A protein surface that mixes charged, polar and oily groups poses a problem of compensation: whatever a binder covers must give up its water, and needs a suitable partner in return. The surface here belongs to the ChsH2 C-terminal OB-fold domain-containing protein of Desulfotruncus arcticus, and the binder is an antibody Fv.

Target sequence: MNYLTCLKCEKCGKINMLPAIHCRNCGYGQLNEINFSEGALYSYTKIHVPPDGWNSTTPYIVGVIELEKGSLVSALYSGEKDALTVGNRVNLMLKDERLFFW

Starting design: VH: EVQLVESGGGLVQPGGSLRLSCAASGFTFSIYSMHWVRQAPGKGLEWVASISGYSGNTYYADSVKGRFTISADTSKNTAYLQMNSLRAEDTAVYYCARDNPTYLVYWGQGTLVTVSS VL: DIQMTQSPSSLSASVGDRVTITCRASQRVSPYNFLAWYQQKPGKAPKLLIYSASTLQSGVPSRFSGSRSGTDFTLTISSLQPEDFATYYCQQYSDSNIYTFGQGTKVEIK

Folding the sequences together gives this model.
Amino acid sequence: MNYLTCLKCEKCGKINMLPAIHCRNCGYGQLNEINFSEGALYSYTKIHVPPDGWNSTTPYIVGVIELEKGSLVSALYSGEKDALTVGNRVNLMLKDERLFFW
Amino acid sequence: EVQLVESGGGLVQPGGSLRLSCAASGFTFSIYSMHWVRQAPGKGLEWVASISGYSGNTYYADSVKGRFTISADTSKNTAYLQMNSLRAEDTAVYYCARDNPTYLVYWGQGTLVTVSS
Amino acid sequence: DIQMTQSPSSLSASVGDRVTITCRASQRVSPYNFLAWYQQKPGKAPKLLIYSASTLQSGVPSRFSGSRSGTDFTLTISSLQPEDFATYYCQQYSDSNIYTFGQGTKVEIK
């Protein structure tokens, strides 16, 4: 699967990450599968590697993506832009158990 | 600037072995997959193999399973393709490429492998 | 396994013509369309033109466009330019981490 599968609470509508039996927000026991291929960029952080005996390494970006209001996930930036704009819609993809956005 | 440079191509006898290298720069190697794609003379593109810089998981086309091994040295930002039991039909230009994450955005110049008696 | 059938295998066209190339996937892919189009000139590596079936890669002229209808994917060049004479490939990504290319379409000057 290349989209992110989550569980949406039938009672309060909050998004829960797999695995879950009960909604972490309200405790309700009926959760339905929901898939995401996009979200809104909520925040991001540039990660720099420390200096060492390596030749050059390039910093990378971790973003926090809002799936629905109040439901956030972390993803690795795979895009080519030098600057990101908080609030923009971004693509999401699960590949090899790692979530990417761009 | 992202750069990918292949090396190690050459002439080899059938049944022989050859090791290709792809030196990468300009990106964080551990968050992408590296790919080998080949093109026989006058023919189309054929995906060969990939390796995740993050997990180390490898994937192969059926045509090369059991004969080719992809690997990476993240400390050198380099991917390798070990090609064993080479056949005439393996004759091609071999490109390395980096994904994003389902499309091959950056490509090297290619290195020619010729398998001939 | 997804097979990509690309058509035509070659075509001849004049500068200014509208050109259409089709790829057909052997089965429906995931809801997120993981199909790309590449341009390759002789002696050169392929260049990404279109990703996600219809999204134009940065720096690619707007005369290129892509679309999907079911398992059929189309690359369109709205007004062919001299630099567009090349071979074009579609490429599918599957959820098993396998990449599959179409056979290619050679676009030649008439």

Every structure here, and every gain, loss or tie, is computed rather than measured. Numbering runs sequentially along each chain; binder residues are labelled VH or VL, and unlabelled ones belong to the target. Each candidate modifies the working design, the best so far, which at the outset has no reliable modelled pose.

## Candidate 1: VH I31E

With the starting design as the baseline, VH I31E leaves predicted affinity about level. The replacement exchanges a branched hydrocarbon in CDR-H1 for a carboxylate. Neither version docks convincingly, so little can be learned about this position's surroundings.

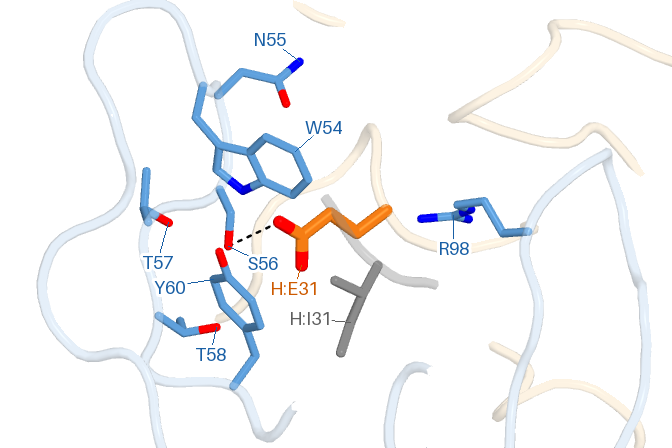
VH I31E near target Trp54 to Thr58, Tyr60 and Arg98, with the old side chain gray, the new one orange and target residues blue. Dashes in these pictures mark polar contacts in a single prediction; a bond that most other predictions lack is treated as absent in the text.

## Candidate 2: VH H35R

VH H35R makes predicted binding weaker. It puts a long cation at the end of CDR-H1, but with the pose uncertain before and after, no contact explains the decline. The starting design stays.

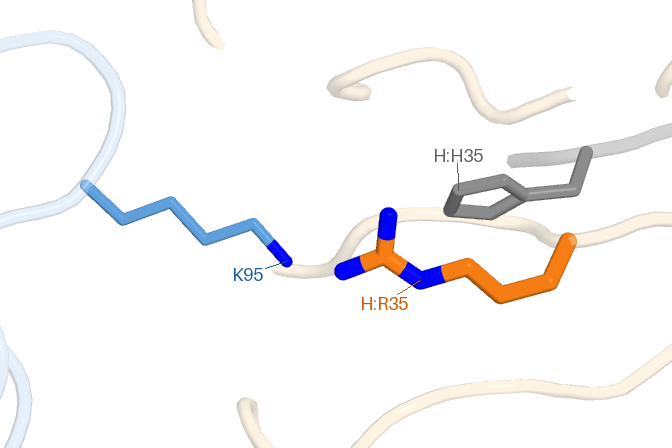
VH H35R with target Lys95.

## Candidate 3: VH V105K

Applied to the working design, VH V105K is predicted to favor binding. A credible pose now appears, in which VH Lys105 of CDR-H3 lies against target Glu80 and forms a salt bridge with it. Valine has neither the reach nor the charge to do this, and the ion pair plausibly helps fix the orientation. This becomes the working design.

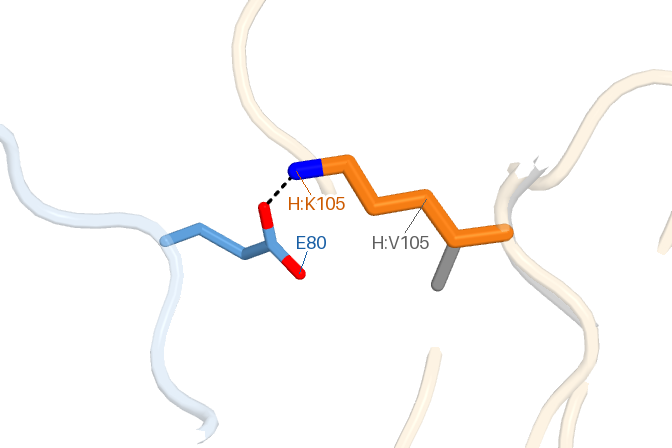
VH V105K with target Glu80, the old binder superimposed on the new pose.

## Candidate 4: VH N57R and VL I98R

Carrying VH N57R and VL I98R, the binder is expected to bind worse than the working design. VH Asn57 in CDR-H2 had hydrogen-bonded to Asp96, while VL Ile98 in CDR-L3 had no consistent contact. Arginine might seem a natural partner for aspartate, yet the pose becomes unreliable, and neither replacement can be blamed alone.

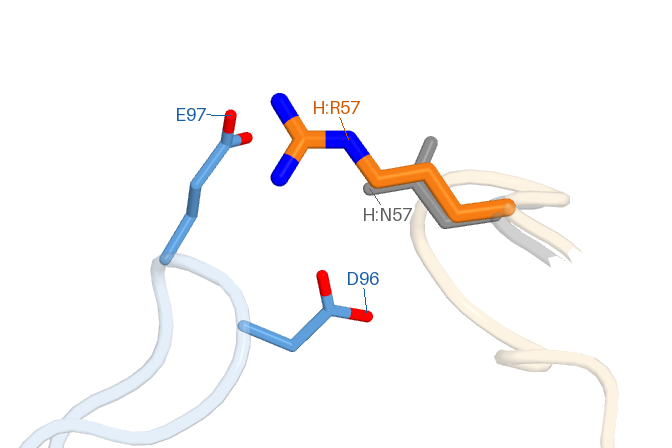
VH N57R with target Asp96 and Glu97, the variant superimposed on the earlier pose.

## Candidate 5: VH G26N and VL Y51I

VH G26N with VL Y51I seems, in the model, to diminish affinity. VH Gly26 in CDR-H1 had hydrogen-bonded to Thr58 through its backbone, and the framework residue VL Tyr51 had rested against Glu80. The variant has no dependable pose. Losing glycine's conformational freedom or tyrosine's broad face could be responsible.

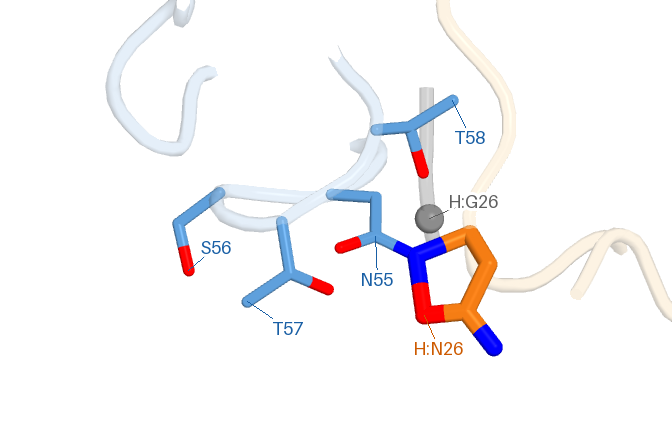
VH G26N beside target Asn55, Ser56, Thr57 and Thr58.

## Candidate 6: VL Y32M

Relative to the working design, VL Y32M lowers predicted affinity. In CDR-L1, VL Tyr32 lies against Asn2, Leu92, Met93 and Trp102 and hydrogen-bonds to the Leu92 backbone. Methionine keeps the nonpolar character but supplies neither ring nor hydroxyl, which may be why the docking becomes uncertain.

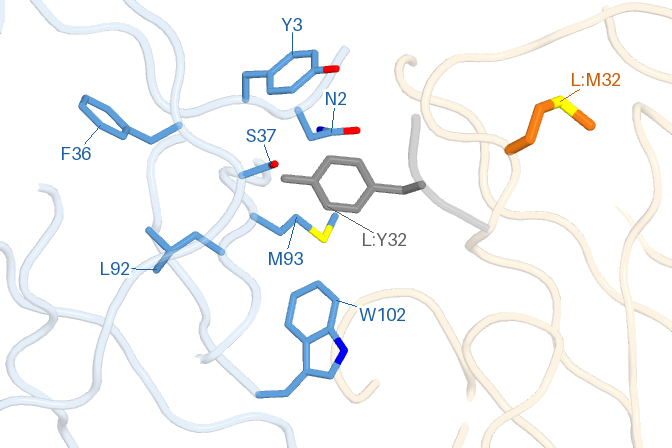
VL Y32M near target Asn2, Leu92, Met93 and Trp102, the variant superimposed on the earlier pose.

## Candidate 7: VL D95Q/Y99N

VL D95Q/Y99N makes computed binding far weaker. Both CDR-L3 residues had made hydrogen bonds, VL Asp95 to the Met1 backbone and VL Tyr99 to Lys95, and without them no pose is trustworthy. Amides can also hydrogen-bond, but these probably offer the wrong reach or charge; their separate effects are unknown.

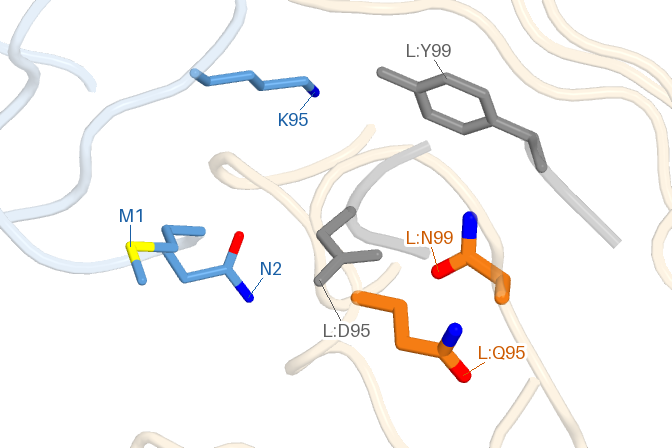
VL D95Q/Y99N with target Met1, Asn2 and Lys95.

## Candidate 8: VH S30Q

On the working design, VH S30Q is predicted to be binding-neutral. VH Ser30 in CDR-H1 only grazes Arg98, whereas glutamine reaches the backbone of Gly53 and Asn55 with hydrogen bonds and leans on Trp54. VH Thr28 also gains contacts, but VH Asn100 loses its hydrogen bond to Glu80. Gains and losses may cancel, and serine is retained.

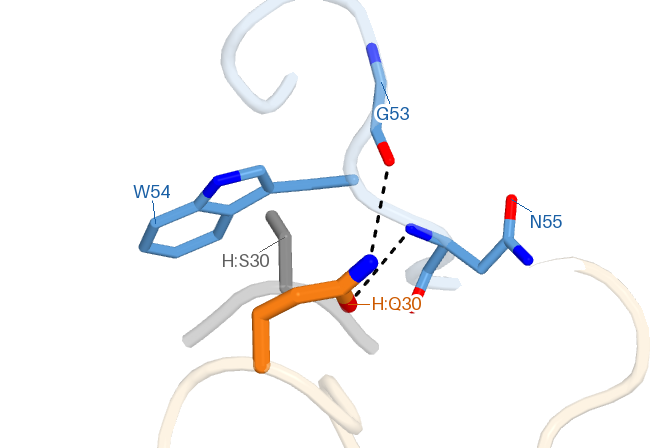
VH S30Q with target Gly53, Trp54 and Asn55.

## Candidate 9: VH N57D

With VH N57D, the binder is expected to bind worse than the working design. The shape hardly changes, but an amide that hydrogen-bonded to Asp96 becomes a negative charge beside it. Repulsion is the likely cause. VH Tyr59 also loses its bond to Asp96, and contacts with Leu76 and Glu80 lapse farther away.

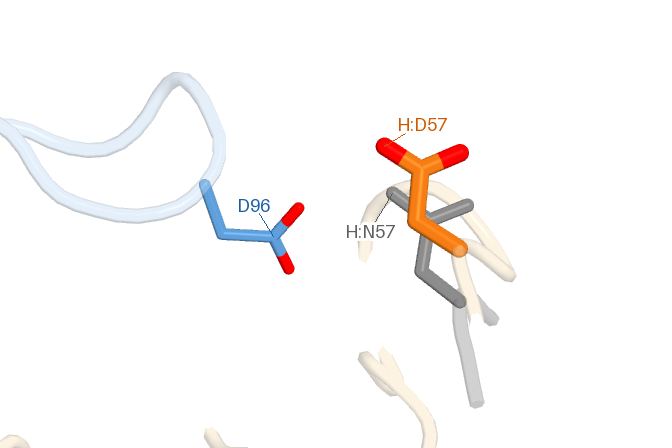
VH N57D with target Asp96.

## Candidate 10: VH Y103R and VL Q57Y

VH Y103R with VL Q57Y appears to reduce modelled affinity. VH Tyr103 in CDR-H3 had hydrogen-bonded to Glu80; arginine bonds to the Ser78 backbone instead of pairing with the acid. In CDR-L2, VL Tyr57 only brushes Glu80, against which glutamine had packed. VH Asn100 and VH Lys105 also lose contacts there, so a general loosening around Glu80 may explain the pair's cost.

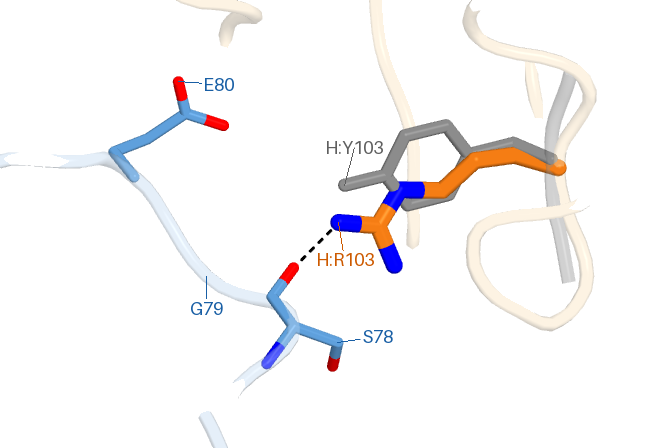
VH Y103R with target Ser78, Gly79 and Glu80.

## Candidate 11: VL F34Y

Against the working design, VL F34Y lowers predicted affinity. VL Phe34 in CDR-L1 sits on Met93 and Trp102, and adding just a hydroxyl leaves the pose unresolved. This nonpolar patch may lack room for the oxygen, or a partner to replace its water.

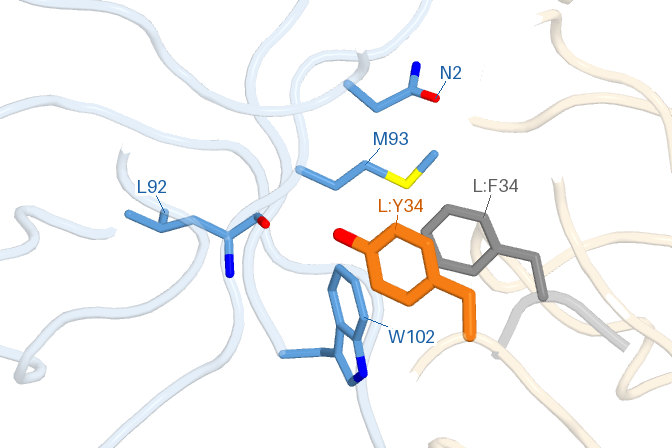
VL F34Y with target Asn2, Leu92, Met93 and Trp102.

## Candidate 12: VL F34L/Y51W

VL F34L/Y51W makes predicted binding little different. VL Leu34 keeps Met93 but gives up Trp102. VL Trp51 spreads beyond tyrosine's contact with Glu80 to Gly79 and Trp102, and hydrogen-bonds to Glu80. Meanwhile VH Asn100, Tyr103 and Lys105 each lose an interaction with that glutamate, so contacts seem merely redistributed. Neither replacement is kept.

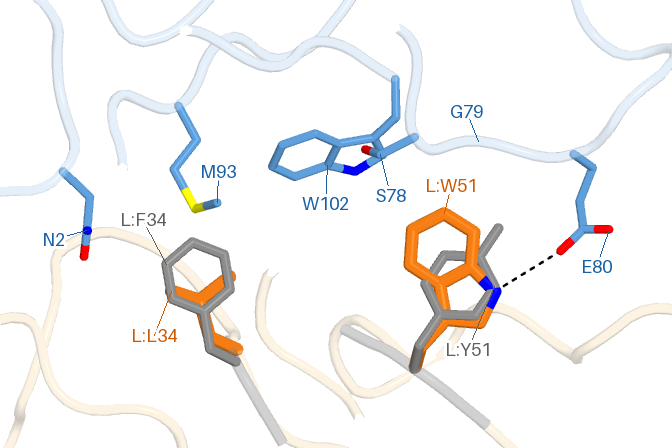
VL F34L/Y51W with target Gly79, Glu80, Met93 and Trp102.

## Candidate 13: VL F34L

Applied alone, VL F34L is computed to be binding-neutral. Leucine only skims Met93 and misses Trp102, and VL Asp95 loses its bond to Met1. The ring thus appears dispensable if the side chain stays nonpolar, and the tryptophan in the previous candidate apparently added little. Phenylalanine stays.

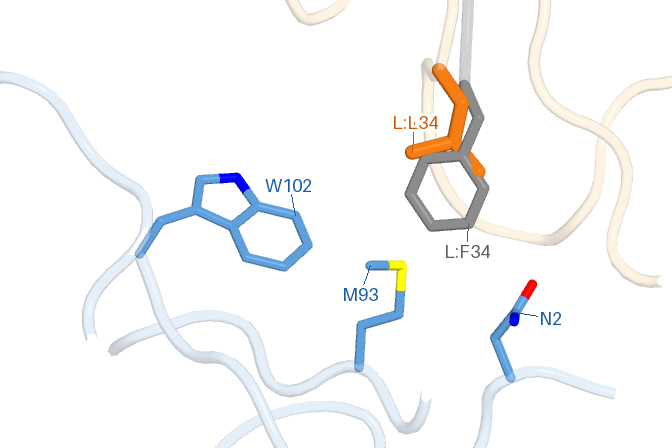
VL F34L with target Asn2, Met93 and Trp102.

## Candidate 14: VH I31L

Carrying VH I31L, the binder is predicted to bind better than the working design. Both isomers pack against Tyr60 and Leu76 on the target's strands, and leucine drops the contact with Arg98. The contacts alone do not explain the gain, though branching farther from the backbone may fit this surface more comfortably. The replacement is carried forward.

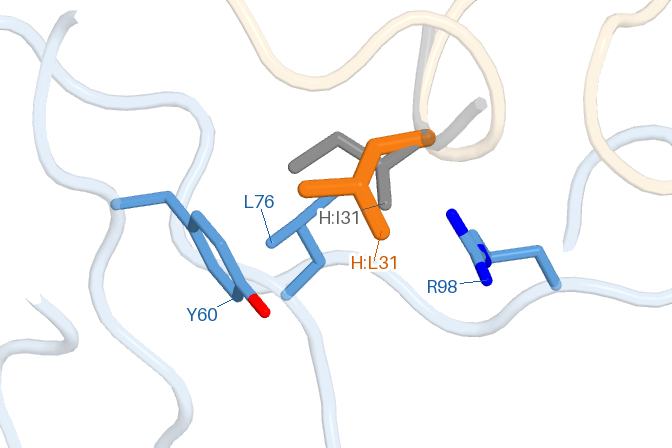
VH I31L with target Tyr60, Leu76 and Arg98.

## Candidate 15: VH N57L/Y59H

VH N57L/Y59H seems to enhance affinity in the model. In CDR-H2, VH Leu57 trades a hydrogen bond to Asp96 for packing against Asp96 and Glu97, while the smaller VH His59 keeps tyrosine's hydrogen bond to Asp96 without its packing. VH Ser55 gains a bond to the Asp96 backbone and contact with Glu97. Farther off, VL Tyr93 bonds to Asn2, while VL Tyr32 releases Ser37 and the Leu92 backbone.

Acidic residues have hydrocarbon portions too, and the pair may let the loop settle against them. Both replacements join the working design.

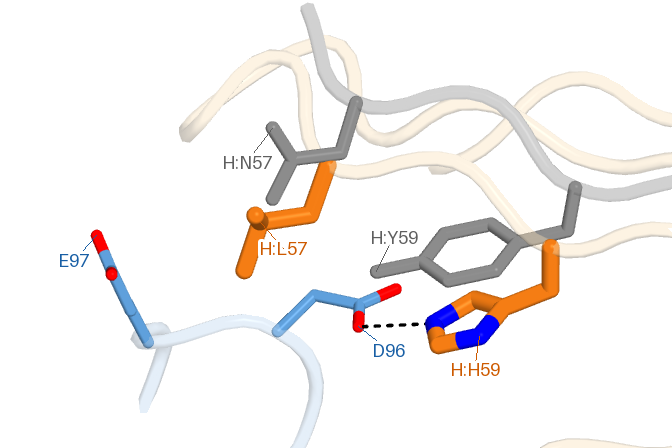
VH N57L/Y59H with target Asp96 and Glu97.

## Candidate 16: VH L31I/H59Y

With the new working design as the baseline, VH L31I/H59Y sharply lowers predicted affinity. VH Ile31 still meets Tyr60 and Leu76, VH Tyr59 bonds to and packs against Asp96, and VH Ser55 slips off Glu97. Such small differences hardly account for so large a fall. It agrees with the earlier preference for VH Leu31 and suggests that VH Leu57 needs histidine nearby, though this double reversal cannot prove it.

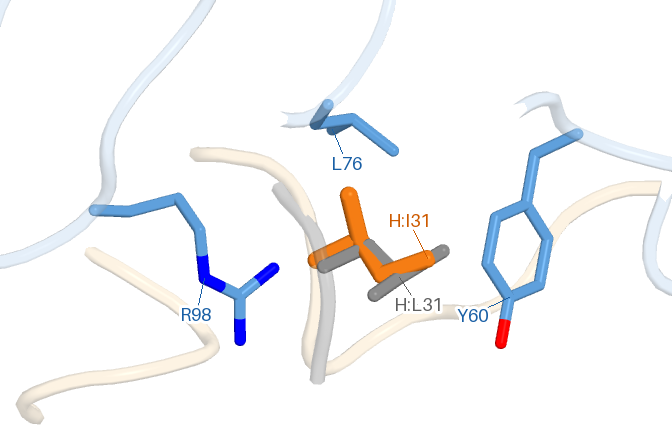
VH L31I with target Tyr60, Leu76 and Arg98.

## Candidate 17: VH H59R and VL Y32N

VH H59R with VL Y32N makes modelled binding much weaker. VH Arg59 turns the hydrogen bond with Asp96 into a salt bridge, but VL Asn32 merely grazes Asn91 and Trp102, where tyrosine had packed on the tryptophan. The VH Pro101 backbone gains a bond to Lys95, while contacts with Glu80 and Met1 are lost. Removing the ring is a plausible cause, given candidate 6, but the arginine may contribute.

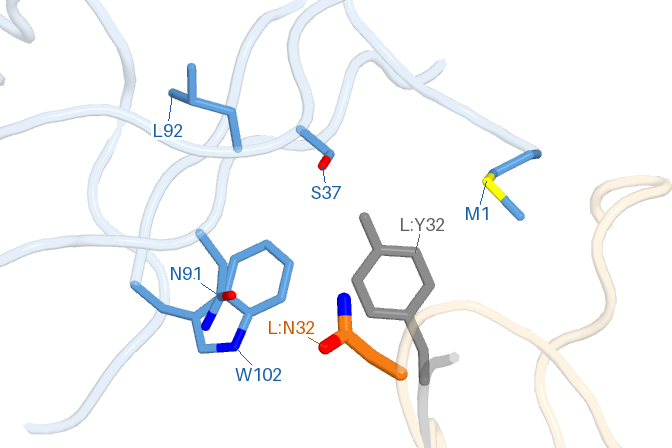
VL Y32N with target Asn91, Trp102 and their neighbors.

## Candidate 18: VH Y54R

Applied to the working design, VH Y54R is predicted to disfavor binding strongly. VH Tyr54 in CDR-H2 lies across Glu97 and Arg98. Arginine hydrogen-bonds to the Glu97 backbone and still packs on Arg98, but brings like charges together, probably at a cost. VH Leu57 loses Glu97, and Glu80 loses VH Tyr103 and its salt bridge to VH Lys105; new hydrogen bonds from VL Tyr32 and Tyr51 evidently do not compensate.

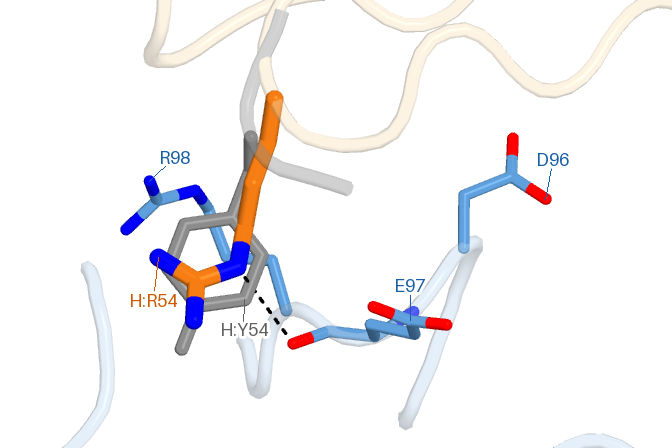
VH Y54R with target Asp96, Glu97 and Arg98.

## The resulting design and what the site favors

The best design overall is candidate 15, carrying VH I31L/N57L/Y59H/V105K. Its predicted binding is far better than that of the start, and its modelled interface is moderately confident.

Final design: VH: EVQLVESGGGLVQPGGSLRLSCAASGFTFSLYSMHWVRQAPGKGLEWVASISGYSGLTHYADSVKGRFTISADTSKNTAYLQMNSLRAEDTAVYYCARDNPTYLKYWGQGTLVTVSS VL: DIQMTQSPSSLSASVGDRVTITCRASQRVSPYNFLAWYQQKPGKAPKLLIYSASTLQSGVPSRFSGSRSGTDFTLTISSLQPEDFATYYCQQYSDSNIYTFGQGTKVEIK

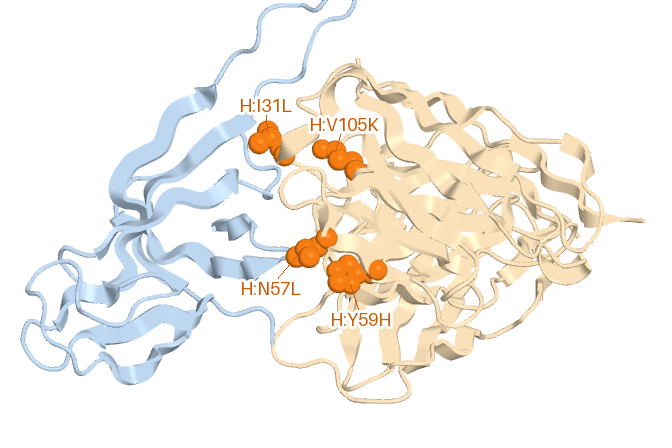
The whole final complex, target pale blue and binder pale orange, with side chains that differ from the start as orange spheres.

The predictions favor charge matched to individual partners. VH Lys105 pairs with Glu80, supported by hydrogen bonds from VH Asn100 and Tyr103, and the untested VH Asp99 pairs with Lys95. At Asp96 and Glu97, they favor VH Leu57 for packing together with VH His59 for hydrogen bonding, and an uncharged ring at VH 54 beside Arg98.

On the nonpolar patches, they favor leucine over isoleucine at VH 31 against Tyr60 and Leu76, tyrosine at VL 32 against Trp102, and phenylalanine or leucine at VL 34 near Met93. VH Gly26 and VL Tyr51, Asp95 and Tyr99 are prudent to keep, although the evidence comes only from paired replacements.

The predictions argue against an acid at VH 57, arginine at VH 54 or VH 35, a hydroxyl on the VL 34 ring, and loss of the VL 32 ring. They also give no reason to prize a new hydrogen bond or salt bridge that comes at the expense of existing contacts.